Side-chain swaps in a minibinder against a Dendroctonus ponderosae MD-2-related protein

The target was the MD-2-related lipid-recognition domain-containing protein of Dendroctonus ponderosae.

Target sequence: MFAHWKVVLCLVFVQASPGYSNELFDFIECGGDPVQSVTIDDCSAVPCTFQFGRTYHVQIKPEYINPEVDNAPISLGILQYGAYFEQNVTVNNPCVFGCPITTRLEYPEFDLHFNVSSRLVQLPSIMRIESSYLNGGTSSVGFCIEMDTTITN

Starting binder sequence: MPEVSDMPPEARRALRRLLREYRRRKHGDTRRLRMSAGSAGTFTFSTERGEIVETISLERFLEYIKNVKIDDPDLAEDLEAIRRYVR

The two are predicted to dock like this:
Amino acid sequence: MFAHWKVVLCLVFVQASPGYSNELFDFIECGGDPVQSVTIDDCSAVPCTFQFGRTYHVQIKPEYINPEVDNAPISLGILQYGAYFEQNVTVNNPCVFGCPITTRLEYPEFDLHFNVSSRLVQLPSIMRIESSYLNGGTSSVGFCIEMDTTITN
Amino acid sequence: MPEVSDMPPEARRALRRLLREYRRRKHGDTRRLRMSAGSAGTFTFSTERGEIVETISLERFLEYIKNVKIDDPDLAEDLEAIRRYVR
């Protein structure tokens, strides 16, 4: 009965799947404070493949957040041929539950949803995600990460 | 050689922290070197313009980090955390 064998093989693959951790290791730090972890839906390893018109969820946990940060806006863009194409992002703003962001045992994670613009070209690209830390009118680079990506239909 | 991709997430995070300490000791803080940390166990430090300053294997990195004095107890704990995944 080949059907029983196929079911067993599917169960083995599901059990062997590392679906409990999608934290990326192969991202580049391009400035600011260190980043502890980066997780992107549908991406288990760099380079990530993104489809035009799709929305993806990104979680970023910094290693350190300077106390007294009033706000931490985020920019996400795709670099193609040296041009930066900022993508539309929806951010679960970490200040929603209280800013300034303080040093605690557990920092709020940065949660982003971004949509891949159809104006991009199908090319190997770099995605850059950068946050600015604002404190009483002063601005600094909070963190900056880059990763290789591929944009497809 | 053991692959970084086989390490659990907490061990991979510990490894990245130790790589940042290596960068600080070997290259200093005044150069804003980008750090590329590959799953295959090679690590590259480069300028903002992409000029490669150093590429080091996991094996060479571990030999260095085992022979330096680590005063930071958190980094010492990080080193212990990765021991079981490397020889």
């Amino acid at each position: 009965m080949f059907a029983h064998w196929k079911v067993v093989l599917c169960l083995v693959f599901v059990q062997a799947s590392p679906g409990y951790s999608n934290e990326l290791f192969d991202f580049i730090e391009c400035g600011g404070d260190p980043v502890q972890s980066v997780t992107i839906d549908d991406c288990s390893a760099v380079p990530c493949t993104f489809q035009f018109g799709r929305t993806y969820h990104v979680q970023i946990k910094p290693e350190y957040i300077n106390p007294e940060v009033d706000n931490a806006p985020i920019s996400l863009g795709i670099l193609q041929y040296g041009a930066y194409f900022e993508q539309n992002v929806t951010v679960n703003n970490p200040c929603v539950f209280g800013c300034p962001i303080t040093t605690r045992l557990e920092y709020p994670e940065f949660d982003l949803h971004f949509n891949v613009s159809s104006r991009l070209v199908q090319l190997p690209s770099i995605m850059r995600i950068e946050s600015s830390y604002l404190n009483g009118g002063t601005s600094s680079v909070g963190f900056c990460i880059e990763m290789d990506t591929t944009i497809t239909n | 050689m053991p692959e970084v991709s086989d390490m659990p997430p907490e061990a991979r995070r510990a490894l990245r922290r130790l790589l940042r300490e290596y960068r600080r000791r070997k290259h200093g803080d005044t150069r804003r070197l980008r750090m590329s940390a590959g799953s295959a166990g090679t690590f590259t430090f480069s300028t903002e313009r992409g000029e490669i300053v150093e590429t080091i294997s996991l094996e060479r990195f571990l030999e260095y980090i085992k022979n330096v004095k680590i005063d930071d107890p958190d980094l010492a704990e990080d080193l212990e955390a990765i021991r079981r995944y490397v020889r």

All structures and effects on binding described here were computed, and are best read as plausible estimates rather than measurements.

1. The variant carrying Arg12Leu and Arg13Glu, both in the binder's first helix, was predicted to perform worse against the target than the incumbent, at this point the starting design. The swaps removed one positive charge and reversed another. Neither design could be placed reliably on the target, so no contact explained the decline.

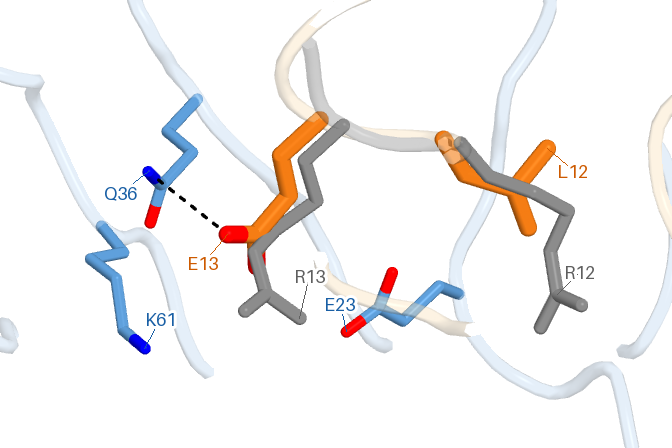
Arg12Leu and Arg13Glu near target Glu23, Gln36 and Lys61, with the old binder laid onto the new pose, old side chains gray, new ones orange and target residues blue. Throughout, dashed lines are the polar contacts of just the one model drawn; some don't hold up in repeat predictions, and the text doesn't count them.

2. In silico, Arg23Leu in the binder's first helix and Ser39Asp in its first strand together lowered affinity. Both moved the net charge in the negative direction, but the binding mode remained uncertain and offered no structural explanation.

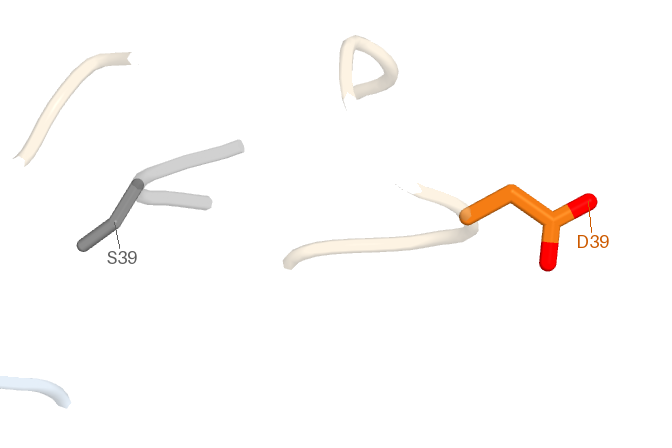
Ser39Asp, with the old binder laid onto the new pose and no target residue near enough to draw.

3. Predicted affinity after Pro9Asp and Arg12Lys, both in the first helix, stood far above that of the incumbent. A well-defined complex now emerged. Binder Asp9 lay along the target loop from Tyr20 to Glu23, forming a main-chain hydrogen bond with Tyr20 and further bonds to the backbone of Asn22 and Glu23, despite the nearby negative charge of Glu23. Binder Lys12 hydrogen-bonded to target Ser21 and the Glu23 backbone, and rested against Phe25. Aspartate has the backbone NH that proline lacks, and lysine has a compact donor group on a flexible stem, so either may have helped secure the loop. This variant became the incumbent.

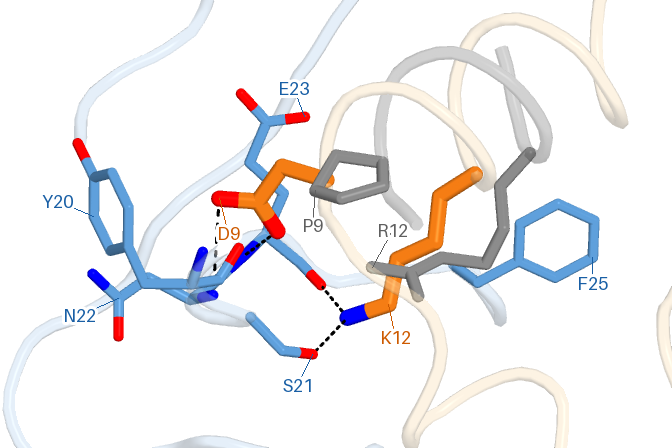
Pro9Asp and Arg12Lys beside target Tyr20, Ser21, Asn22, Glu23 and Phe25.

4. With Met35Phe and Ser36Gly in the first strand, the binder was predicted to perform on a par with the incumbent. Met35 had only grazed target Phe27 and Ile28, while Phe35 and both residues at position 36 made no lasting contact. Binder Pro8 also lost touch with target Gly19. These peripheral contacts seemed to matter little, and the swaps were not retained.

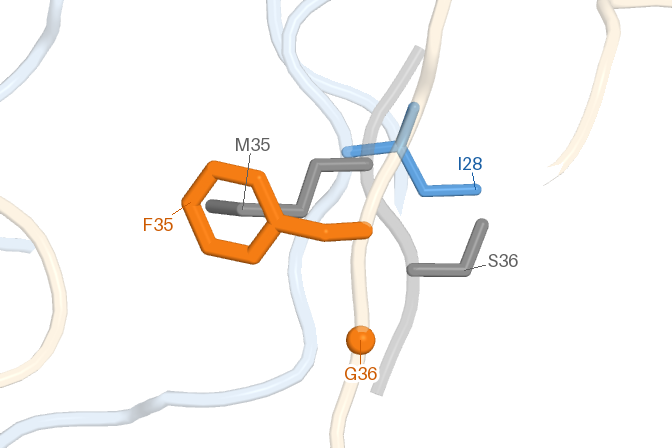
Met35Phe and Ser36Gly near target Ile28.

5. Arg16Leu in the first helix, combined with Ala37Lys in the first strand, was computed to lower affinity sharply. Binder Arg16 had hydrogen-bonded to the backbone of target Phe25 and leaned against Phe25 and Phe27, and binder Ala37 had also touched Phe25. The variant had no dependable placement. Leucine cannot supply a side-chain hydrogen bond, and a long, charged lysine may have fitted poorly beside the ring.

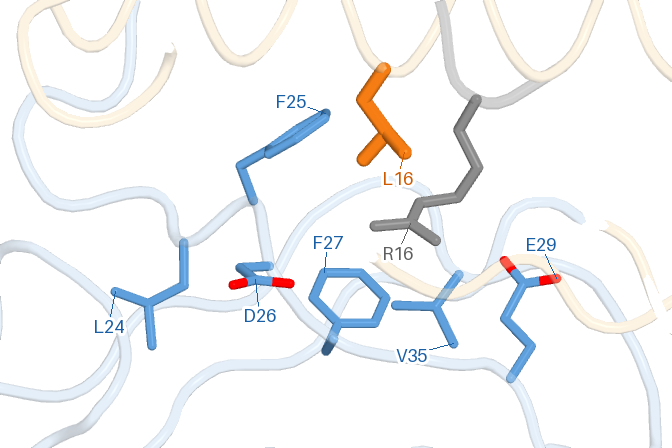
Arg16Leu with target Phe25, Asp26, Phe27 and Glu29.

6. Modelled affinity after Leu19Pro in the first helix and Ser36Asn in the first strand fell far below the incumbent's. Binder Leu19 had lain against target Phe25, whereas Ser36 had no persistent partner. The complex was no longer well defined. Proline was the likelier cause, since it would both remove leucine's hydrophobic reach and disrupt the helix, although it was not tested alone.

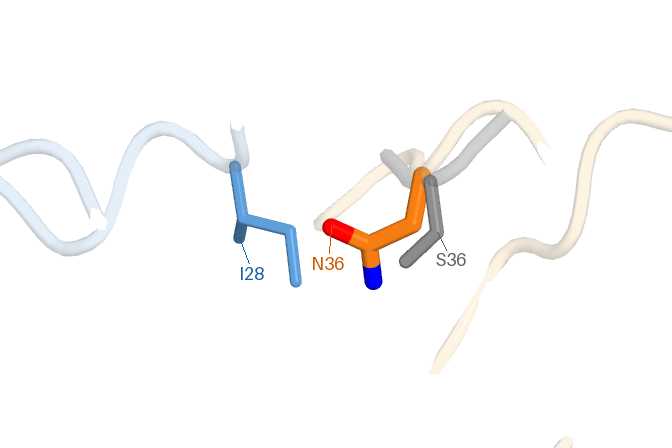
Ser36Asn near target Ile28, with the variant laid onto the earlier design's pose.

7. The form with Met7Gln, in the loop before the first helix, and Arg13Lys, within that helix, was predicted to perform far worse than the incumbent. The backbone of binder Met7 had hydrogen-bonded to target Ser21, and binder Arg13 had formed a salt bridge with target Glu23 while touching Gln36. The binder's position again became uncertain. Lysine preserved the charge, so arginine's broader guanidinium group may have mattered, or glutamine may have unsettled the loop.

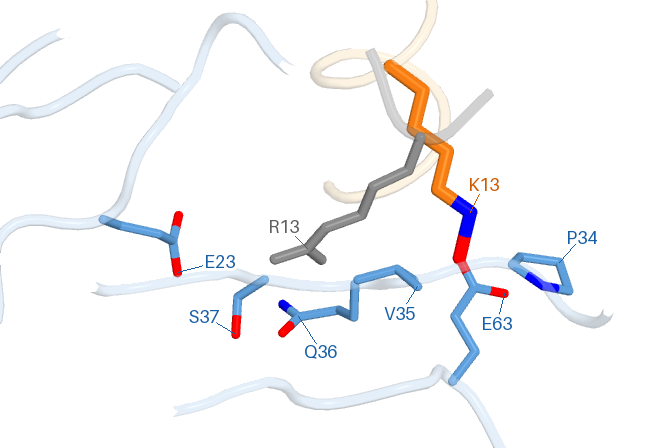
Arg13Lys among target Glu23, Pro34, Val35, Gln36 and Glu63.

8. In silico, Ala11Ile in the first helix and Met35Phe in the first strand raised affinity. Position 11 did not engage the target in either form, and Phe35 gave up methionine's faint contact with target Phe27 and Ile28, so the contacts did not explain the gain. Larger hydrophobic side chains might have firmed up the binder itself. Met35Phe had brought no benefit alongside Ser36Gly, which hinted at a role for Ile11 without isolating it. Both swaps entered the incumbent.

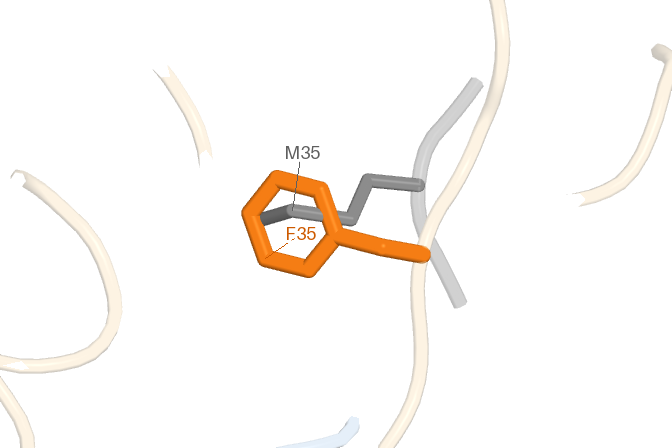
Met35Phe, with no target residue near enough to draw.

9. Predicted affinity after Asp9Asn and Lys12Arg in the first helix stood below that of the incumbent. Asn9 still touched target Ser21 and bonded to the Glu23 backbone, but lacked aspartate's bonds to Tyr20 and Asn22. Arg12 kept the contacts with target Glu23 and Phe25 but not the bond to Ser21, which also lost its bonds to the backbone of binder Ser5 and Met7. Relief of the like-charge pairing at Glu23 and a new salt bridge from binder Arg17 to target Glu63 apparently did not compensate for the looser hold on the loop.

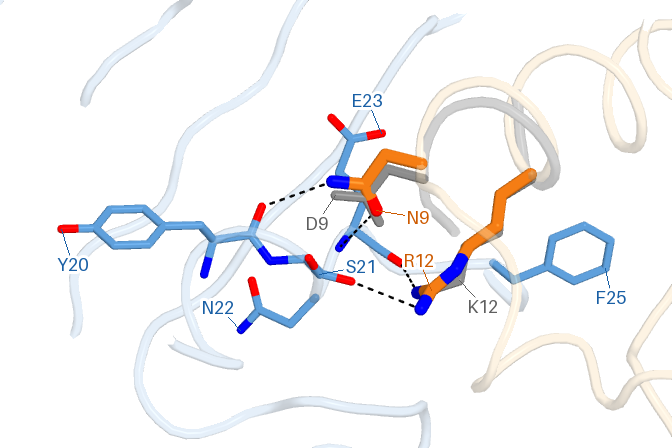
Asp9Asn and Lys12Arg beside the target stretch from Tyr20 to Glu23, and Phe25.

10. Against the target, the form carrying Lys12Thr and Arg16Leu in the first helix was expected to perform far worse than the incumbent. Lys12 had bonded to target Ser21 and the Glu23 backbone, and Arg16 to the backbone of Phe25 and Phe27. No reliable complex was obtained with the replacements. Threonine was probably too short and leucine had no donor group. Both variants containing Arg16Leu had fared this way, though each carried a second swap.

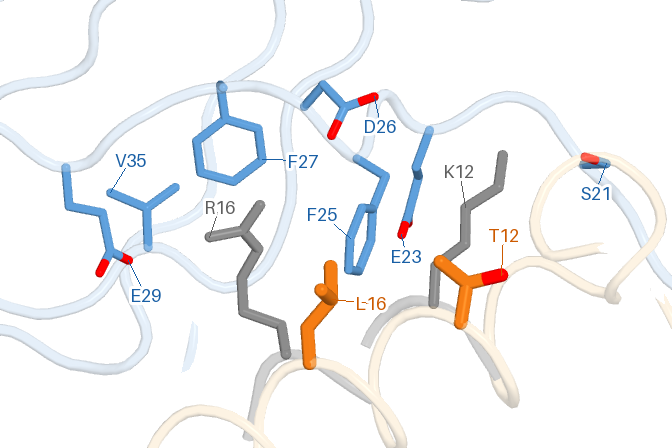
Lys12Thr and Arg16Leu near target Ser21, Glu23, Phe25 and Phe27, with the variant laid onto the earlier design's pose.

11. Lys12Arg with Leu15Glu, also in the first helix, was computed to reduce affinity greatly. Binder Lys12 and Leu15 had both rested against target Phe25, and the variant could not be positioned with any certainty. Arg12 had been compatible with a defined complex in variant 9, so suspicion fell mainly on Glu15, which would bring a carboxylate up to an aromatic ring in a target loop that was already acidic.

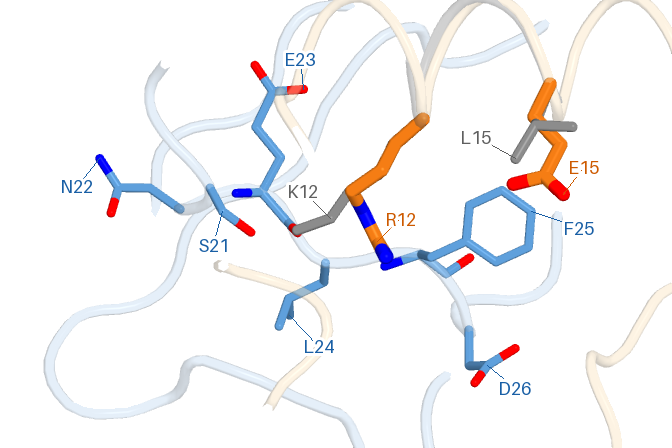
Lys12Arg and Leu15Glu near target Ser21, Glu23, Phe25 and Asp26, with the variant laid onto the earlier design's pose.

12. Modelled affinity after Pro8Val, just before the first helix, and Ala37Tyr, in the first strand, stood far below the incumbent's. Pro8 had brushed target Tyr20 and Ser21, while Ala37 had touched target Phe25 and bonded through its backbone to Asp26. The binder moved, bringing Val8 against target Val12 and Tyr37 against target Phe13. Binder Val4 left Phe25, Ser5 and Met7 released Ser21, and binder Arg32 approached the like-charged target Arg128. Tyrosine may have been too bulky for the original arrangement, or the loop may have needed proline's rigidity.

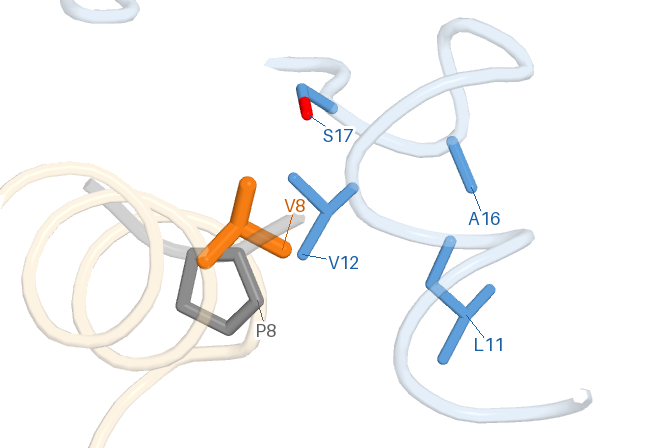
Pro8Val near target Leu11, Val12, Ala16 and Ser17, with the old binder laid onto the new pose.

13. The variant with Lys12Gln in the first helix and Ala37Gly in the first strand was predicted to perform far worse than the incumbent. Gln12 lost lysine's hydrogen bonds and only skimmed target Glu23 and Phe25. Gly37 kept the backbone bond to target Asp26 but had no methyl group to offer Phe25. Binder Phe35 now reached that ring, yet binder Ser5, Met7 and Asp9 lost their backbone bonds to target Ser21 and Tyr20. As in variant 9, the losses suggested that Lys12 helped organize the neighboring hydrogen bonds.

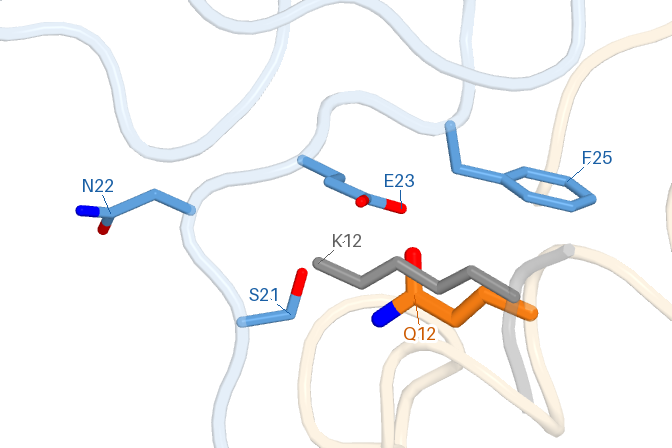
Lys12Gln beside target Ser21, Asn22, Glu23 and Phe25.

14. In silico, Leu15Val and Leu19Lys in the first helix lowered affinity substantially. Both new side chains still met target Phe25, as the leucines had, but the backbone bonds from binder Ser5 to target Ser21 and from binder Asp9 to target Tyr20 disappeared. Contact alone was evidently insufficient. Valine is shorter and less suited to a helix, and lysine brings charge to a hydrophobic patch, so either could have altered the seating of the target loop.

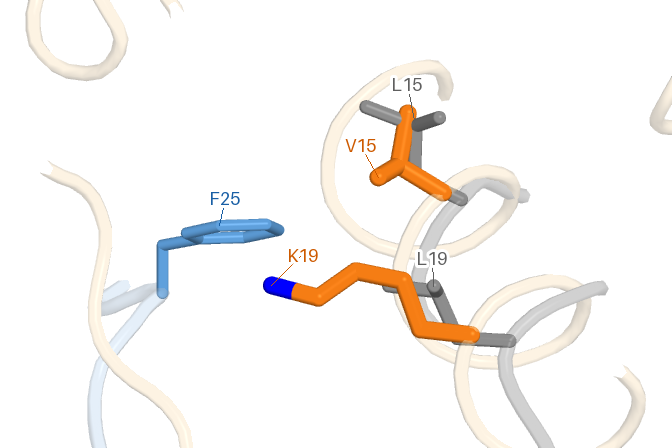
Leu15Val and Leu19Lys with target Phe25.

15. Predicted affinity after Leu19Val and Arg23Glu in the first helix stood below that of the incumbent. Val19 scarcely reached target Phe25, although binder Phe35 gained contact with it. Binder Arg23 had made glancing contact with target Glu29, which the new glutamate did not maintain. Thinner cover for the ring and a charge reversal near an acidic residue were both plausible causes.

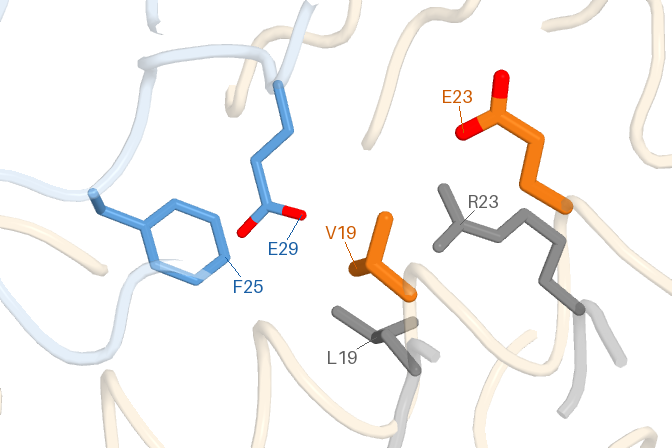
Leu19Val and Arg23Glu with target Phe25 and Glu29.

16. The form carrying Arg49Ser, in a binder loop, and Val68Ala, in the second helix, was predicted to perform better than the incumbent. Neither position had sustained contact with the target before or after, so any benefit was presumably indirect, perhaps through the binder's own fold. Both swaps were retained.

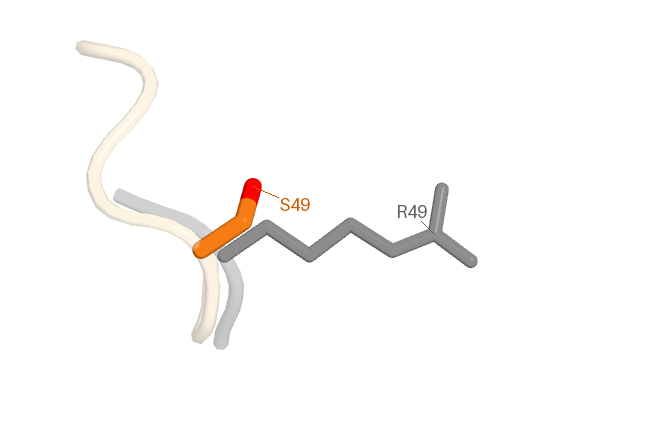
Arg49Ser, with no target residue near enough to draw.

Variant 16 was the best design overall, with a well-defined modelled interface and predicted binding far better than that of the start. It carried Pro9Asp, Ala11Ile, Arg12Lys, Met35Phe, Arg49Ser and Val68Ala.

Final binder sequence: MPEVSDMPDEIKRALRRLLREYRRRKHGDTRRLRFSAGSAGTFTFSTESGEIVETISLERFLEYIKNAKIDDPDLAEDLEAIRRYVR

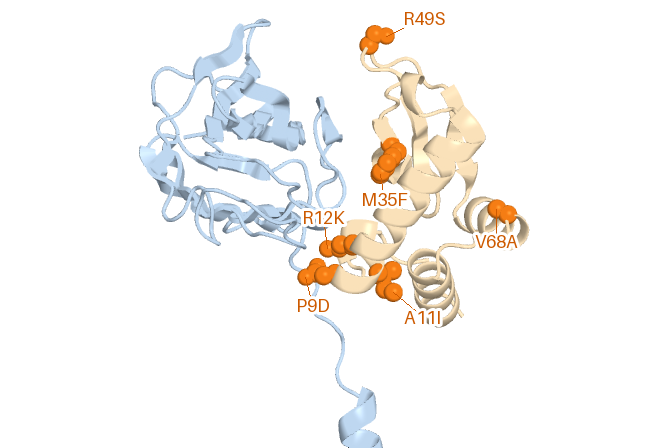
The whole final complex, with the target pale blue, the binder pale orange and side chains that differ from the start shown as orange spheres.

The predictions favored a binder that surrounded target Phe25 with nonpolar surface. In the final model this came from binder Val4, Leu15, Ala37 and Phe43, together with the long side chains of Lys12 and Arg16. Leucine was preferred at positions 15 and 19, although Leu19 was not among the final contacts, and alanine at 37 outperformed both larger residues and glycine.

They also favored hydrogen bonds along the target loop from Tyr20 to Phe27, made by binder Asp9, Lys12 and Arg16 and by the backbone of Ser5, Met7 and Ala37. Around this core, binder arginines met the target's acidic residues: Arg13 paired with Glu23, Arg16 with Glu29, Arg20 with Glu29 and Glu63, and Arg34 with Glu146. Arg20 and Arg34 were never varied.

Because every swap was tested with a partner, single-position preferences remained inferences. With that caveat, the predictions argued against new charge or altered bulk around target Phe25, proline in the middle of the first helix, loss of the arginines at 13 and 16, and even conservative replacements for Asp9 and Lys12.